# Fitting a helical minibinder to UPF0122 protein DEO95_12115

Let's begin with the surface the binder covers. Our target is the UPF0122 protein DEO95_12115, from Eubacteriales, and the site is mostly helical, with leucines and aromatic rings lying among acidic and basic side chains. Everything we'll see is computed rather than measured: the structures are models, and the effects on binding are predictions drawn from them.

Here is the target: MSKNFQVSELLDYYGALLTDKQRETVEFYYNDDLSLGEIAENTGISRQGVRDSIKRSEAVLFEAEEKLGLLQKSKELQERLDTIRKYIDVIDNLNIRRYRSNDINESIKIILAELEKLKEM

And here is the starting binder, 88 residues long: RRRRRRRRRRRRRFRRRLRRMEIREERRKAFQKLALRLAERQLDENKERRKRKVKDGGDGEGEEEAEEEIEEKDALLKKFIAAVRRNQ

A model of the two together, with the target as the first chain:
């Protein structure tokens, strides 16, 4: 069974859809790099049971993203926020160099504060 | 001497694991807040779509397929929202 590097990210986003035991098993495998045998020892279930649990958990995680796309939407939103920040910085630098307007500076401060609130959300 | 090297290696592994846990927790917190908003927004948009369809007297076969997909997505969205709120 090969590891899918996307599972760790999906687990951070959709892990709430898994039971506590499913999440623990997948975290051991993908985030703590335990072997199936090591996980079996830690959890008290067979190696095949661990493998089956991971496969079911992966299916839940990939299906959630396929149907909901929340991870992709989150990435797109962050990209748009980064672009907005970039052009606000351009306007800020232009104002500092040329116009030196206090009104523009105050507006820029407000916009940057709102952007930081959106990014931390 | 060999025990010292094992202890240093254990401490490095522990620090890496702790840092990975911190990074994961930050991503999880940020995603949970954003995911709830996106999911609730999608539910609201789906409700508005249904209201427009009722007002316009929807007539298309393609609209019936889209409605079924929206209902399936709504169910999964509600399950996701409930699961996230339960863990908070």
């Amino acid at each position: 069974m090969s590891k899918n590097f996307q599972v760790s990210e999906l687990l951070d986003y959709y892990g709430a859809l898994l039971t506590d035991k499913q999440r623990e098993t997948v975290e051991f495998y993908y985030n703590d790099d335990l072997s199936l045998g090591e996980i079996a020892e830690n959890t008290g279930i067979s190696r095949q049971g661990v493998r089956d649990s991971i496969k079911r958990s992966e299916a839940v995680l990939f299906e959630a993203e396929e149907k909901l796309g929340l991870l992709q939407k989150s990435k797109e939103l962050q990209e748009r926020l980064d672009t907005i920040r970039k052009y606000i910085d351009v306007i800020d630098n232009l104002n500092i160099r040329r116009y030196r307007s206090n009104d523009i500076n105050e507006s820029i401060k407000i916009i940057l504060a709102e952007l930081e609130k959106l990014k931390e959300m | 001497r060999r025990r010292r090297r094992r202890r240093r290696r254990r401490r490095r592994r522990f620090r890496r694991r702790l840092r990975r846990m911190e990074i994961r927790e930050e991503r999880r917190k940020a995603f949970q807040k954003l995911a709830l908003r996106l999911a609730e927004r999608q539910l609201d948009e789906n409700k508005e779509r249904r209201k427009r369809k009722v007002k316009d007297g929807g007539d298309g076969e393609g609209e019936e397929e889209a409605e079924e997909e929206i209902e399936e997505k709504d169910a999964l969205l509600k399950k996701f929202i409930a699961a996230v709120r339960r863990n908070q």

The binder presents two helices. On the first, Arg27 and Arg28 form salt bridges with the target's Asp12 and Glu27, respectively. On the second, Phe80 nestles against the target's Tyr14, Leu17 and Leu70. Each candidate is made from, and compared with, the best design so far, which I'll call the template.

## Phe31→Tyr

In silico, Phe31→Tyr, on the binder's first helix, should not alter affinity appreciably. Phenylalanine rests against the target's Tyr13, and tyrosine also reaches its Asp12, while binder Leu38 loses touch with the target's Lys73. The added hydroxyl finds no hydrogen bond with the target, which may be why it brings so little. We keep the template.

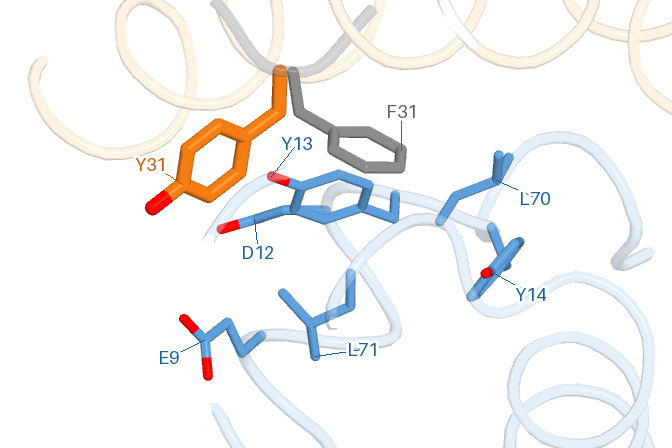
Phe31→Tyr, with the old side chain in gray, the new one in orange, and target residues, including Asp12 and Tyr13, in blue. Throughout, dashed lines are the polar contacts of just the one model drawn; the text counts only contacts that most of the models share.

## Lys73→Gln

The Lys73→Gln variant, altered on the second helix, is predicted to bind more tightly than the template. The binder's lysine lies against the target's Leu68, but close to the target's own Lys73. Glutamine trades that arrangement for a hydrogen bond to the backbone of the target's Lys67. Relief of charge repulsion and the new bond plausibly both help. This becomes our template.

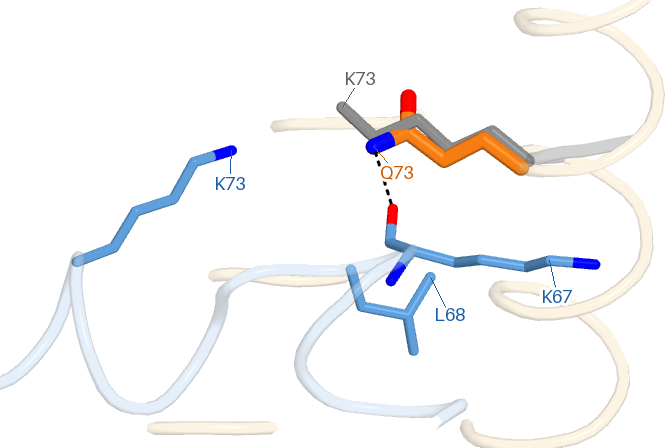
Lys73→Gln beside the target's Lys67, Leu68 and Lys73.

## Phe31→Lys

The Phe31→Lys variant probably binds more strongly, according to the models. In this template the ring touches the target's Asp12 and Tyr13. Lysine keeps those contacts and adds a salt bridge to that aspartate, although binder Phe80 loses contact with the target's Tyr13. My reading is that lysine's hydrocarbon stem stands in for the ring, while its tip offers a charge that phenylalanine and tyrosine lack. We carry Lys31 forward.

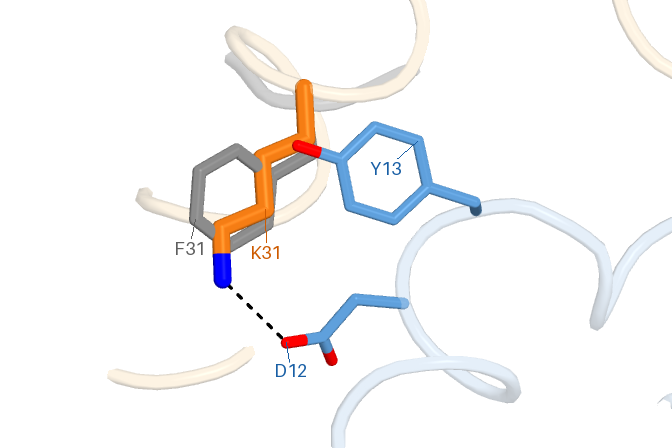
Phe31→Lys with the target's Asp12 and Tyr13.

## Phe80→Tyr

By computation, Phe80→Tyr should leave affinity about where it is. Either ring sits among the target's Tyr14, Leu17, Leu68 and Leu70. Tyrosine also touches the target's Tyr13 and hydrogen-bonds to its backbone. A hydroxyl must shed water to make such a bond, so cost and gain may cancel. The template stands.

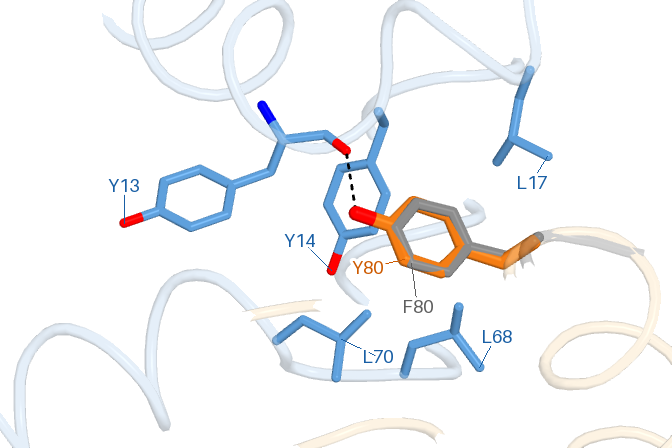
Phe80→Tyr among the target's Tyr13, Tyr14, Leu17, Leu68 and Leu70.

## Leu38→Phe

With Leu38→Phe, on the first helix, the binder is expected to hold on about as tightly as the template. Leucine meets the target's Lys73 and Ser74, whereas phenylalanine meets only the lysine. The extra bulk apparently finds nothing more to grip, and we keep leucine.

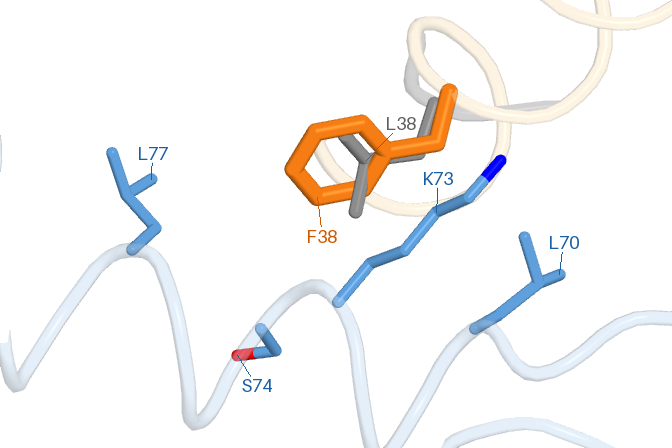
Leu38→Phe near the target's Leu70, Lys73, Ser74 and Leu77.

## Phe14→Arg

The modelled Phe14→Arg variant probably binds about as strongly as the template. Neither side chain makes a lasting contact with the target from this early stretch of the first helix, which fits the result. The mutation is set aside.

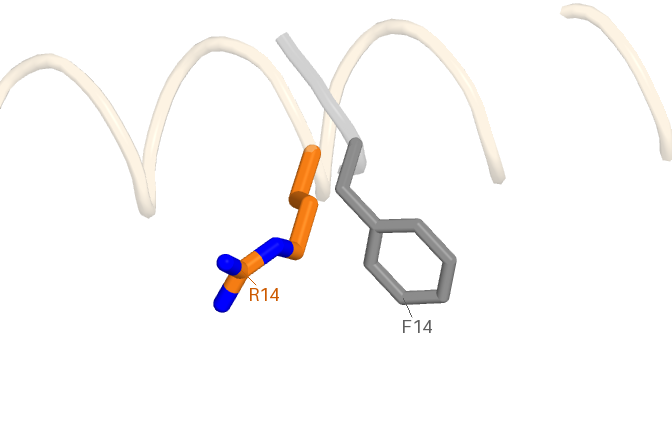
Phe14→Arg, with the old binder laid onto the new pose and no target residue close enough to draw.

## Leu77→Trp

In silico, Leu77→Trp, on the second helix, should lower affinity. Leucine leans on the target's Leu68, and tryptophan extends to its Leu70 as well. But look at what happens elsewhere. Binder Gln42 loses its hydrogen bond to the target's Lys73, binder Lys79 leaves the target's Leu17, and binder Arg28 comes near the like-charged target Arg23. The big indole may be nudging the whole interface out of place. Leucine stays.

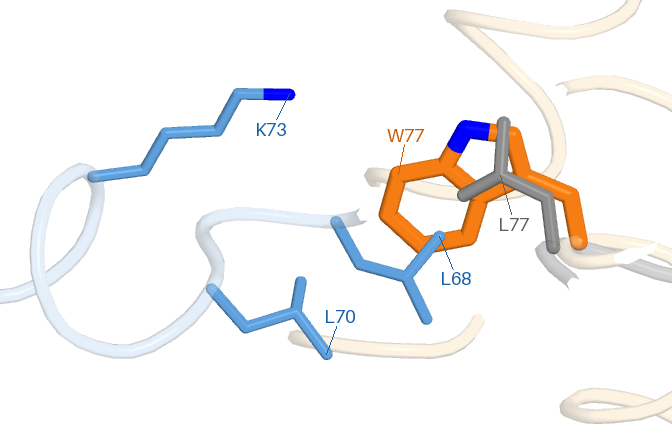
Leu77→Trp beside the target's Leu68, Leu70 and Lys73.

## Arg17→Leu, Met21→Leu, Glu25→Lys and Phe80→Tyr

The candidate combining Arg17→Leu, Met21→Leu, Glu25→Lys and Phe80→Tyr is predicted to bind more tightly than the template. On the first helix, Arg17 touches only the target's Asp32, while its replacement also reaches the target's Phe28 and Leu34. Met21 has no steady partner, but Leu21 settles against the target's Glu24, Glu27 and Phe28. Nearby, binder Phe14 now meets the target's Phe28 and Asn42, and binder Arg13 forms a salt bridge with the target's Glu38.

Lys25 replaces an unengaged glutamate and lands near the target's Arg23, a possible repulsion. Tyr80 again hydrogen-bonds to the backbone of the target's Tyr13. Since that mutation alone makes little predicted difference, I suspect the new hydrophobic cluster around the target's Phe28, but we cannot credit any single change. All four enter the template.

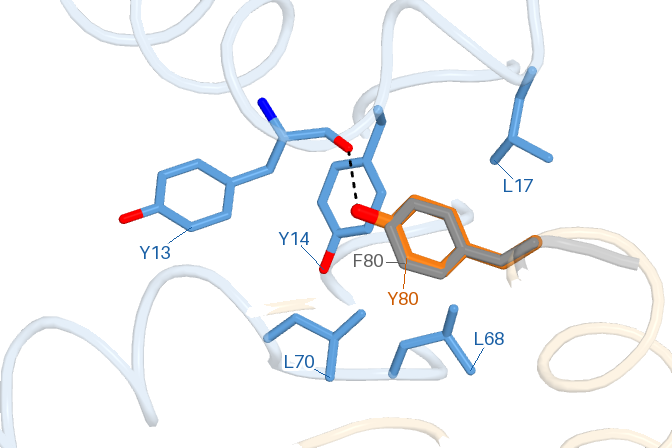
Phe80→Tyr, one of this candidate's mutations, among the target's Tyr13, Tyr14, Leu17, Leu68 and Leu70.

## Phe14→Arg, revisited

On this template, the computed Phe14→Arg variant probably binds about as strongly as its parent. This time there are contacts to trade. Phenylalanine lies against the target's Phe28 and Asn42, whereas arginine makes a salt bridge to the target's Glu24 and a hydrogen bond to that asparagine's backbone. The polar interactions seem to make up for the lost packing. We keep Phe14.

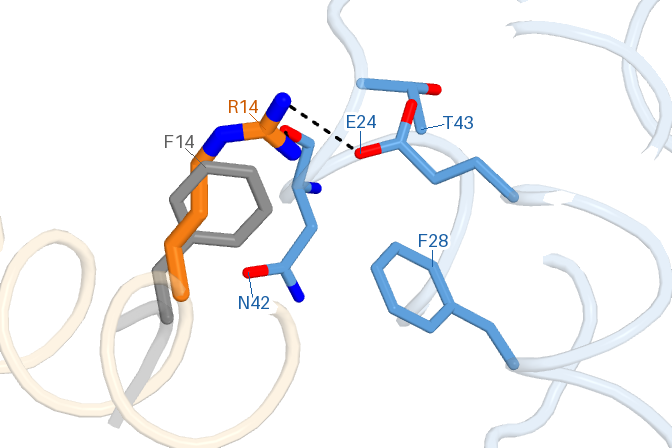
Phe14→Arg with the target's Glu24, Phe28, Asn42 and Thr43.

## Leu77→Ala

In the models, Leu77→Ala should not change affinity much. Alanine only grazes the target's Leu68, where leucine makes full contact. Meanwhile binder Gln73 and Leu76 gain packing with the target's Lys67 and Ala64, respectively, and binder Arg37 leaves the target's Met121. Remembering tryptophan, we can infer that this position tolerates shrinking better than a large increase in bulk. The template is unchanged.

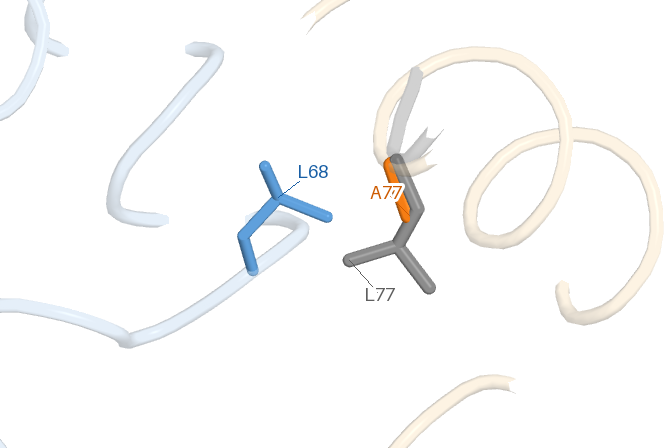
Leu77→Ala next to the target's Leu68.

## Tyr80→Ile

The Tyr80→Ile variant is predicted to bind less tightly than the template. Isoleucine still touches the target's Tyr14 and Leu17, but gives up its Tyr13, Leu68 and Leu70, along with the backbone hydrogen bond. Binder Lys31, Leu34 and Leu38 lose some packing too. Because phenylalanine does about as well as tyrosine in the earlier comparison, the ring's reach likely matters more than the hydroxyl. Tyr80 stays.

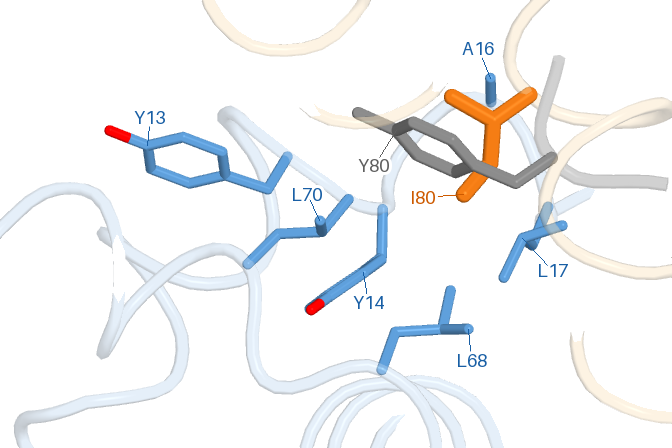
Tyr80→Ile among the target's Tyr13, Tyr14, Ala16, Leu17, Leu68 and Leu70.

## Arg2→Asn

The Arg2→Asn variant probably binds about as strongly, going by the prediction. We're at the very start of the first helix, where neither side chain engages the target steadily. We leave the template as it is.

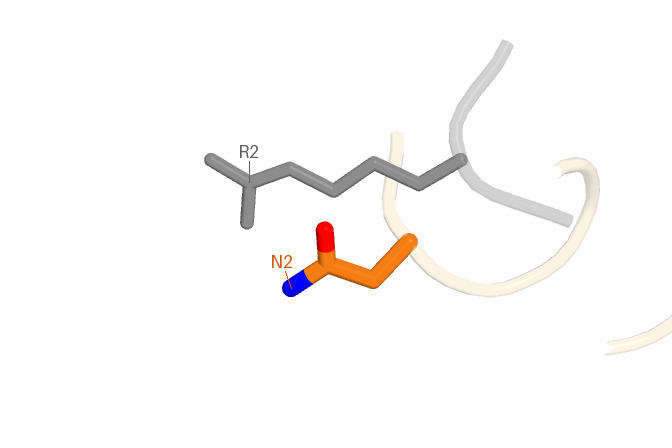
Arg2→Asn, with no target residue near enough to draw.

## Arg10→Pro, Phe14→Arg, Leu18→Met and Asp74→Ser

In silico, Arg10→Pro, Phe14→Arg, Leu18→Met and Asp74→Ser together should have little effect on affinity. Arg10 skims the target's Glu41, and proline skims its Asn42 too. Arg14 again exchanges ring packing for polar bonds to the target's Glu24 and Asn42. Either residue at position 18 just brushes the target's Glu24 and Phe28, and position 74, on the second helix, remains unengaged. Opposing effects could be hiding here, and none of these mutations is kept.

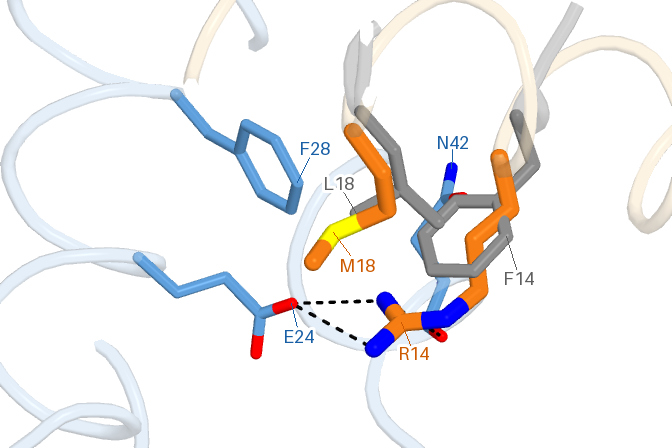
Phe14→Arg and Leu18→Met near the target's Glu24, Phe28 and Asn42.

## Arg1→Pro

The Arg1→Pro candidate is expected to bind about as tightly as the template. This residue precedes the first helix and has no stable partner on the target in either form, so there seems little to gain or lose. Arginine remains.

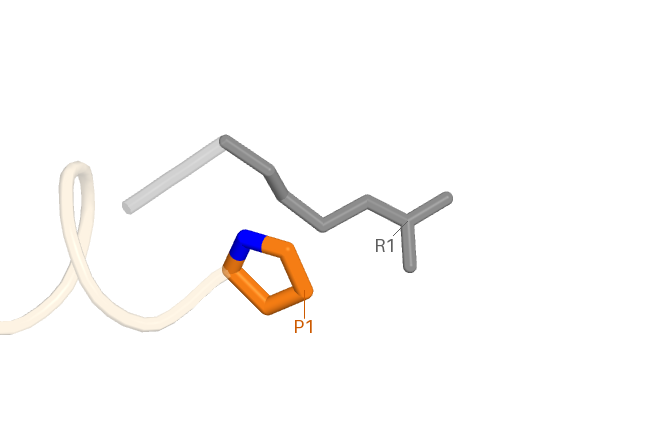
Arg1→Pro, with no target residue within drawing distance.

## Lys79→Glu

As modelled, the Lys79→Glu variant probably binds with much the same strength. Both side chains reach from the second helix to the target's Leu17. That contact presumably uses their methylene groups, which would explain the indifference to charge. We keep lysine.

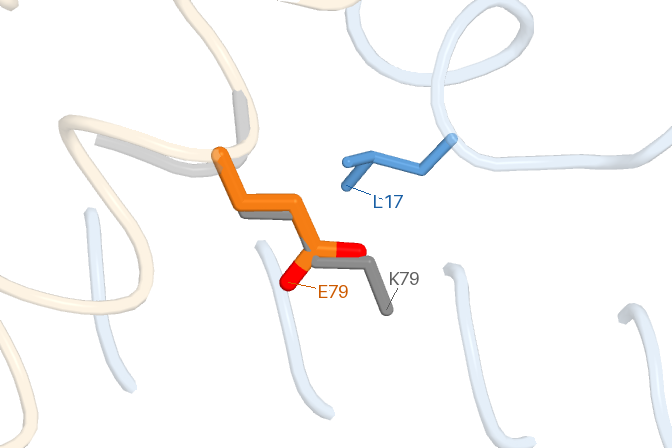
Lys79→Glu beside the target's Leu17.

## Leu34→Ile

By computation, Leu34→Ile, on the first helix, should hardly alter affinity. Leucine rests on the target's Leu77, while the beta-branched isoleucine makes only glancing contact with the target's Ser74, Leu77 and Gln78. The contacts don't explain why this looser fit is tolerated. The template keeps Leu34.

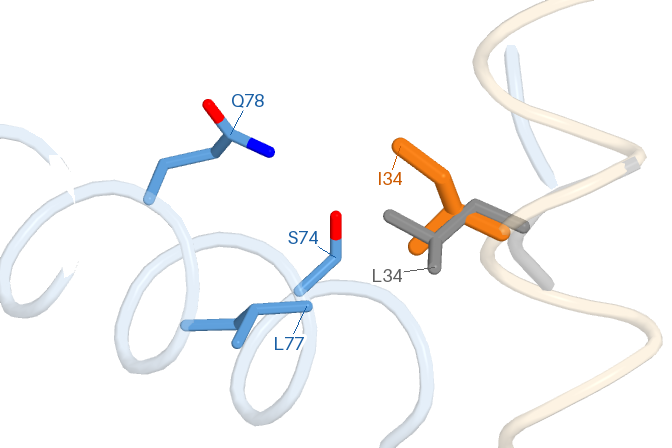
Leu34→Ile near the target's Ser74, Leu77 and Gln78.

## Phe14→Tyr

The Phe14→Tyr variant is predicted to bind about as tightly as the template. Tyrosine preserves the ring's contacts with the target's Phe28 and Asn42 and adds a hydrogen bond to its Glu24. Water may serve that glutamate just as well. We stay with phenylalanine.

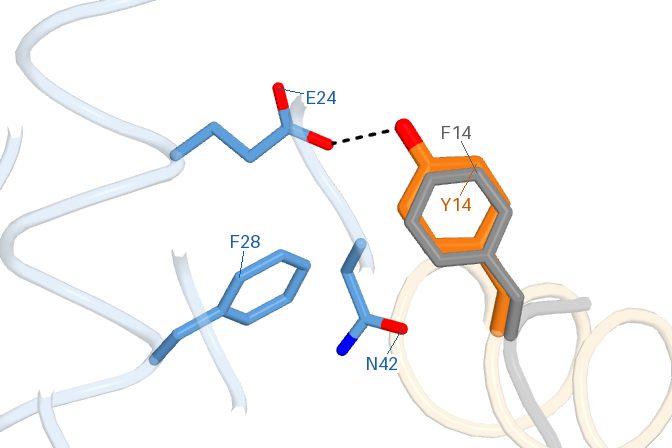
Phe14→Tyr with the target's Glu24, Phe28 and Asn42.

## Arg28→Leu, Leu34→Ala, Leu38→Phe and Ala83→Gly

The variant with Arg28→Leu, Leu34→Ala, Leu38→Phe and Ala83→Gly probably binds less strongly, the models say. Leu28 still touches the target's Asp12, but arginine's salt bridges to that residue and to the target's Glu27 disappear, as does its contact with the target's Leu11. Ala34 no longer reaches the target's Leu77, and Gly83 scarcely meets the target's Ala16, where alanine rests. Phe38 does add contact with the target's Leu77, but binder Lys31 and Tyr80 lose some packing.

The missing salt bridges are a natural suspect, and glycine can also destabilize a helix, but this candidate cannot separate the causes. We keep the template.

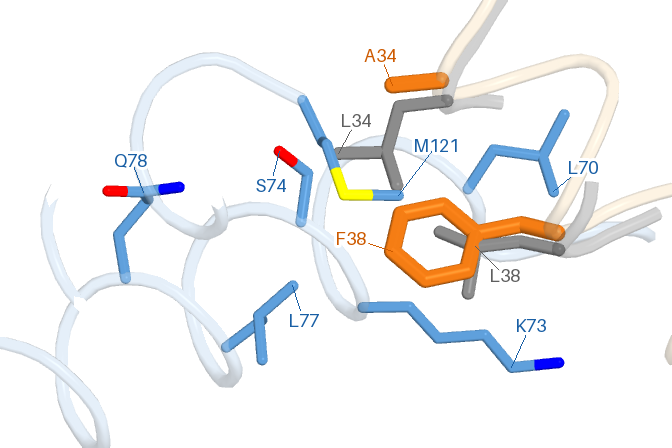
Leu38→Phe and Leu34→Ala near the target's Leu70, Lys73, Ser74, Leu77, Gln78 and Met121.

## What this target wants from a binder

The best design overall carries Arg17→Leu, Met21→Leu, Glu25→Lys, Phe31→Lys, Lys73→Gln and Phe80→Tyr. It is predicted to bind far better than the starting design, and its interface is modelled with confidence.

Here is its sequence: RRRRRRRRRRRRRFRRLLRRLEIRKERRKAKQKLALRLAERQLDENKERRKRKVKDGGDGEGEEEAEEEIEEQDALLKKYIAAVRRNQ

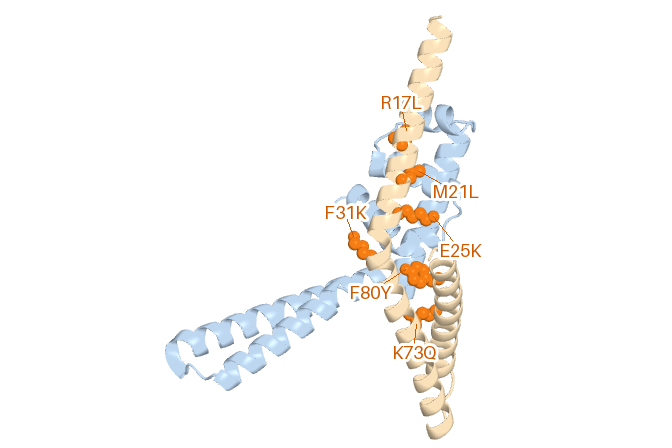
The whole final complex, with the target in pale blue, the binder in pale orange, and side chains that differ from the start as orange spheres.

So what do the predictions favor? Along the middle of the first helix, they favor long, positive side chains facing the target's Asp12, Glu27 and Asp32. Binder Arg20, Arg24, Arg28 and Lys31 fill that role, though only Lys31 is tested alone. Earlier on that helix, they favor a combination with leucines at 17 and 21 covering the target's Phe28, while position 14 accepts phenylalanine, tyrosine or arginine.

On the second helix, they favor a neutral hydrogen-bonding side chain at 73, and an aromatic ring at 80 to span the target's Tyr14, Leu17, Leu68 and Leu70. Adding a hydroxyl to the ring at 14, 31 or 80 brings no clear predicted gain by itself.

They argue against lysine at binder position 73, tryptophan at 77 and isoleucine at 80, and against a combination that removes the charge at 28 while trimming the side chains at 34 and 83.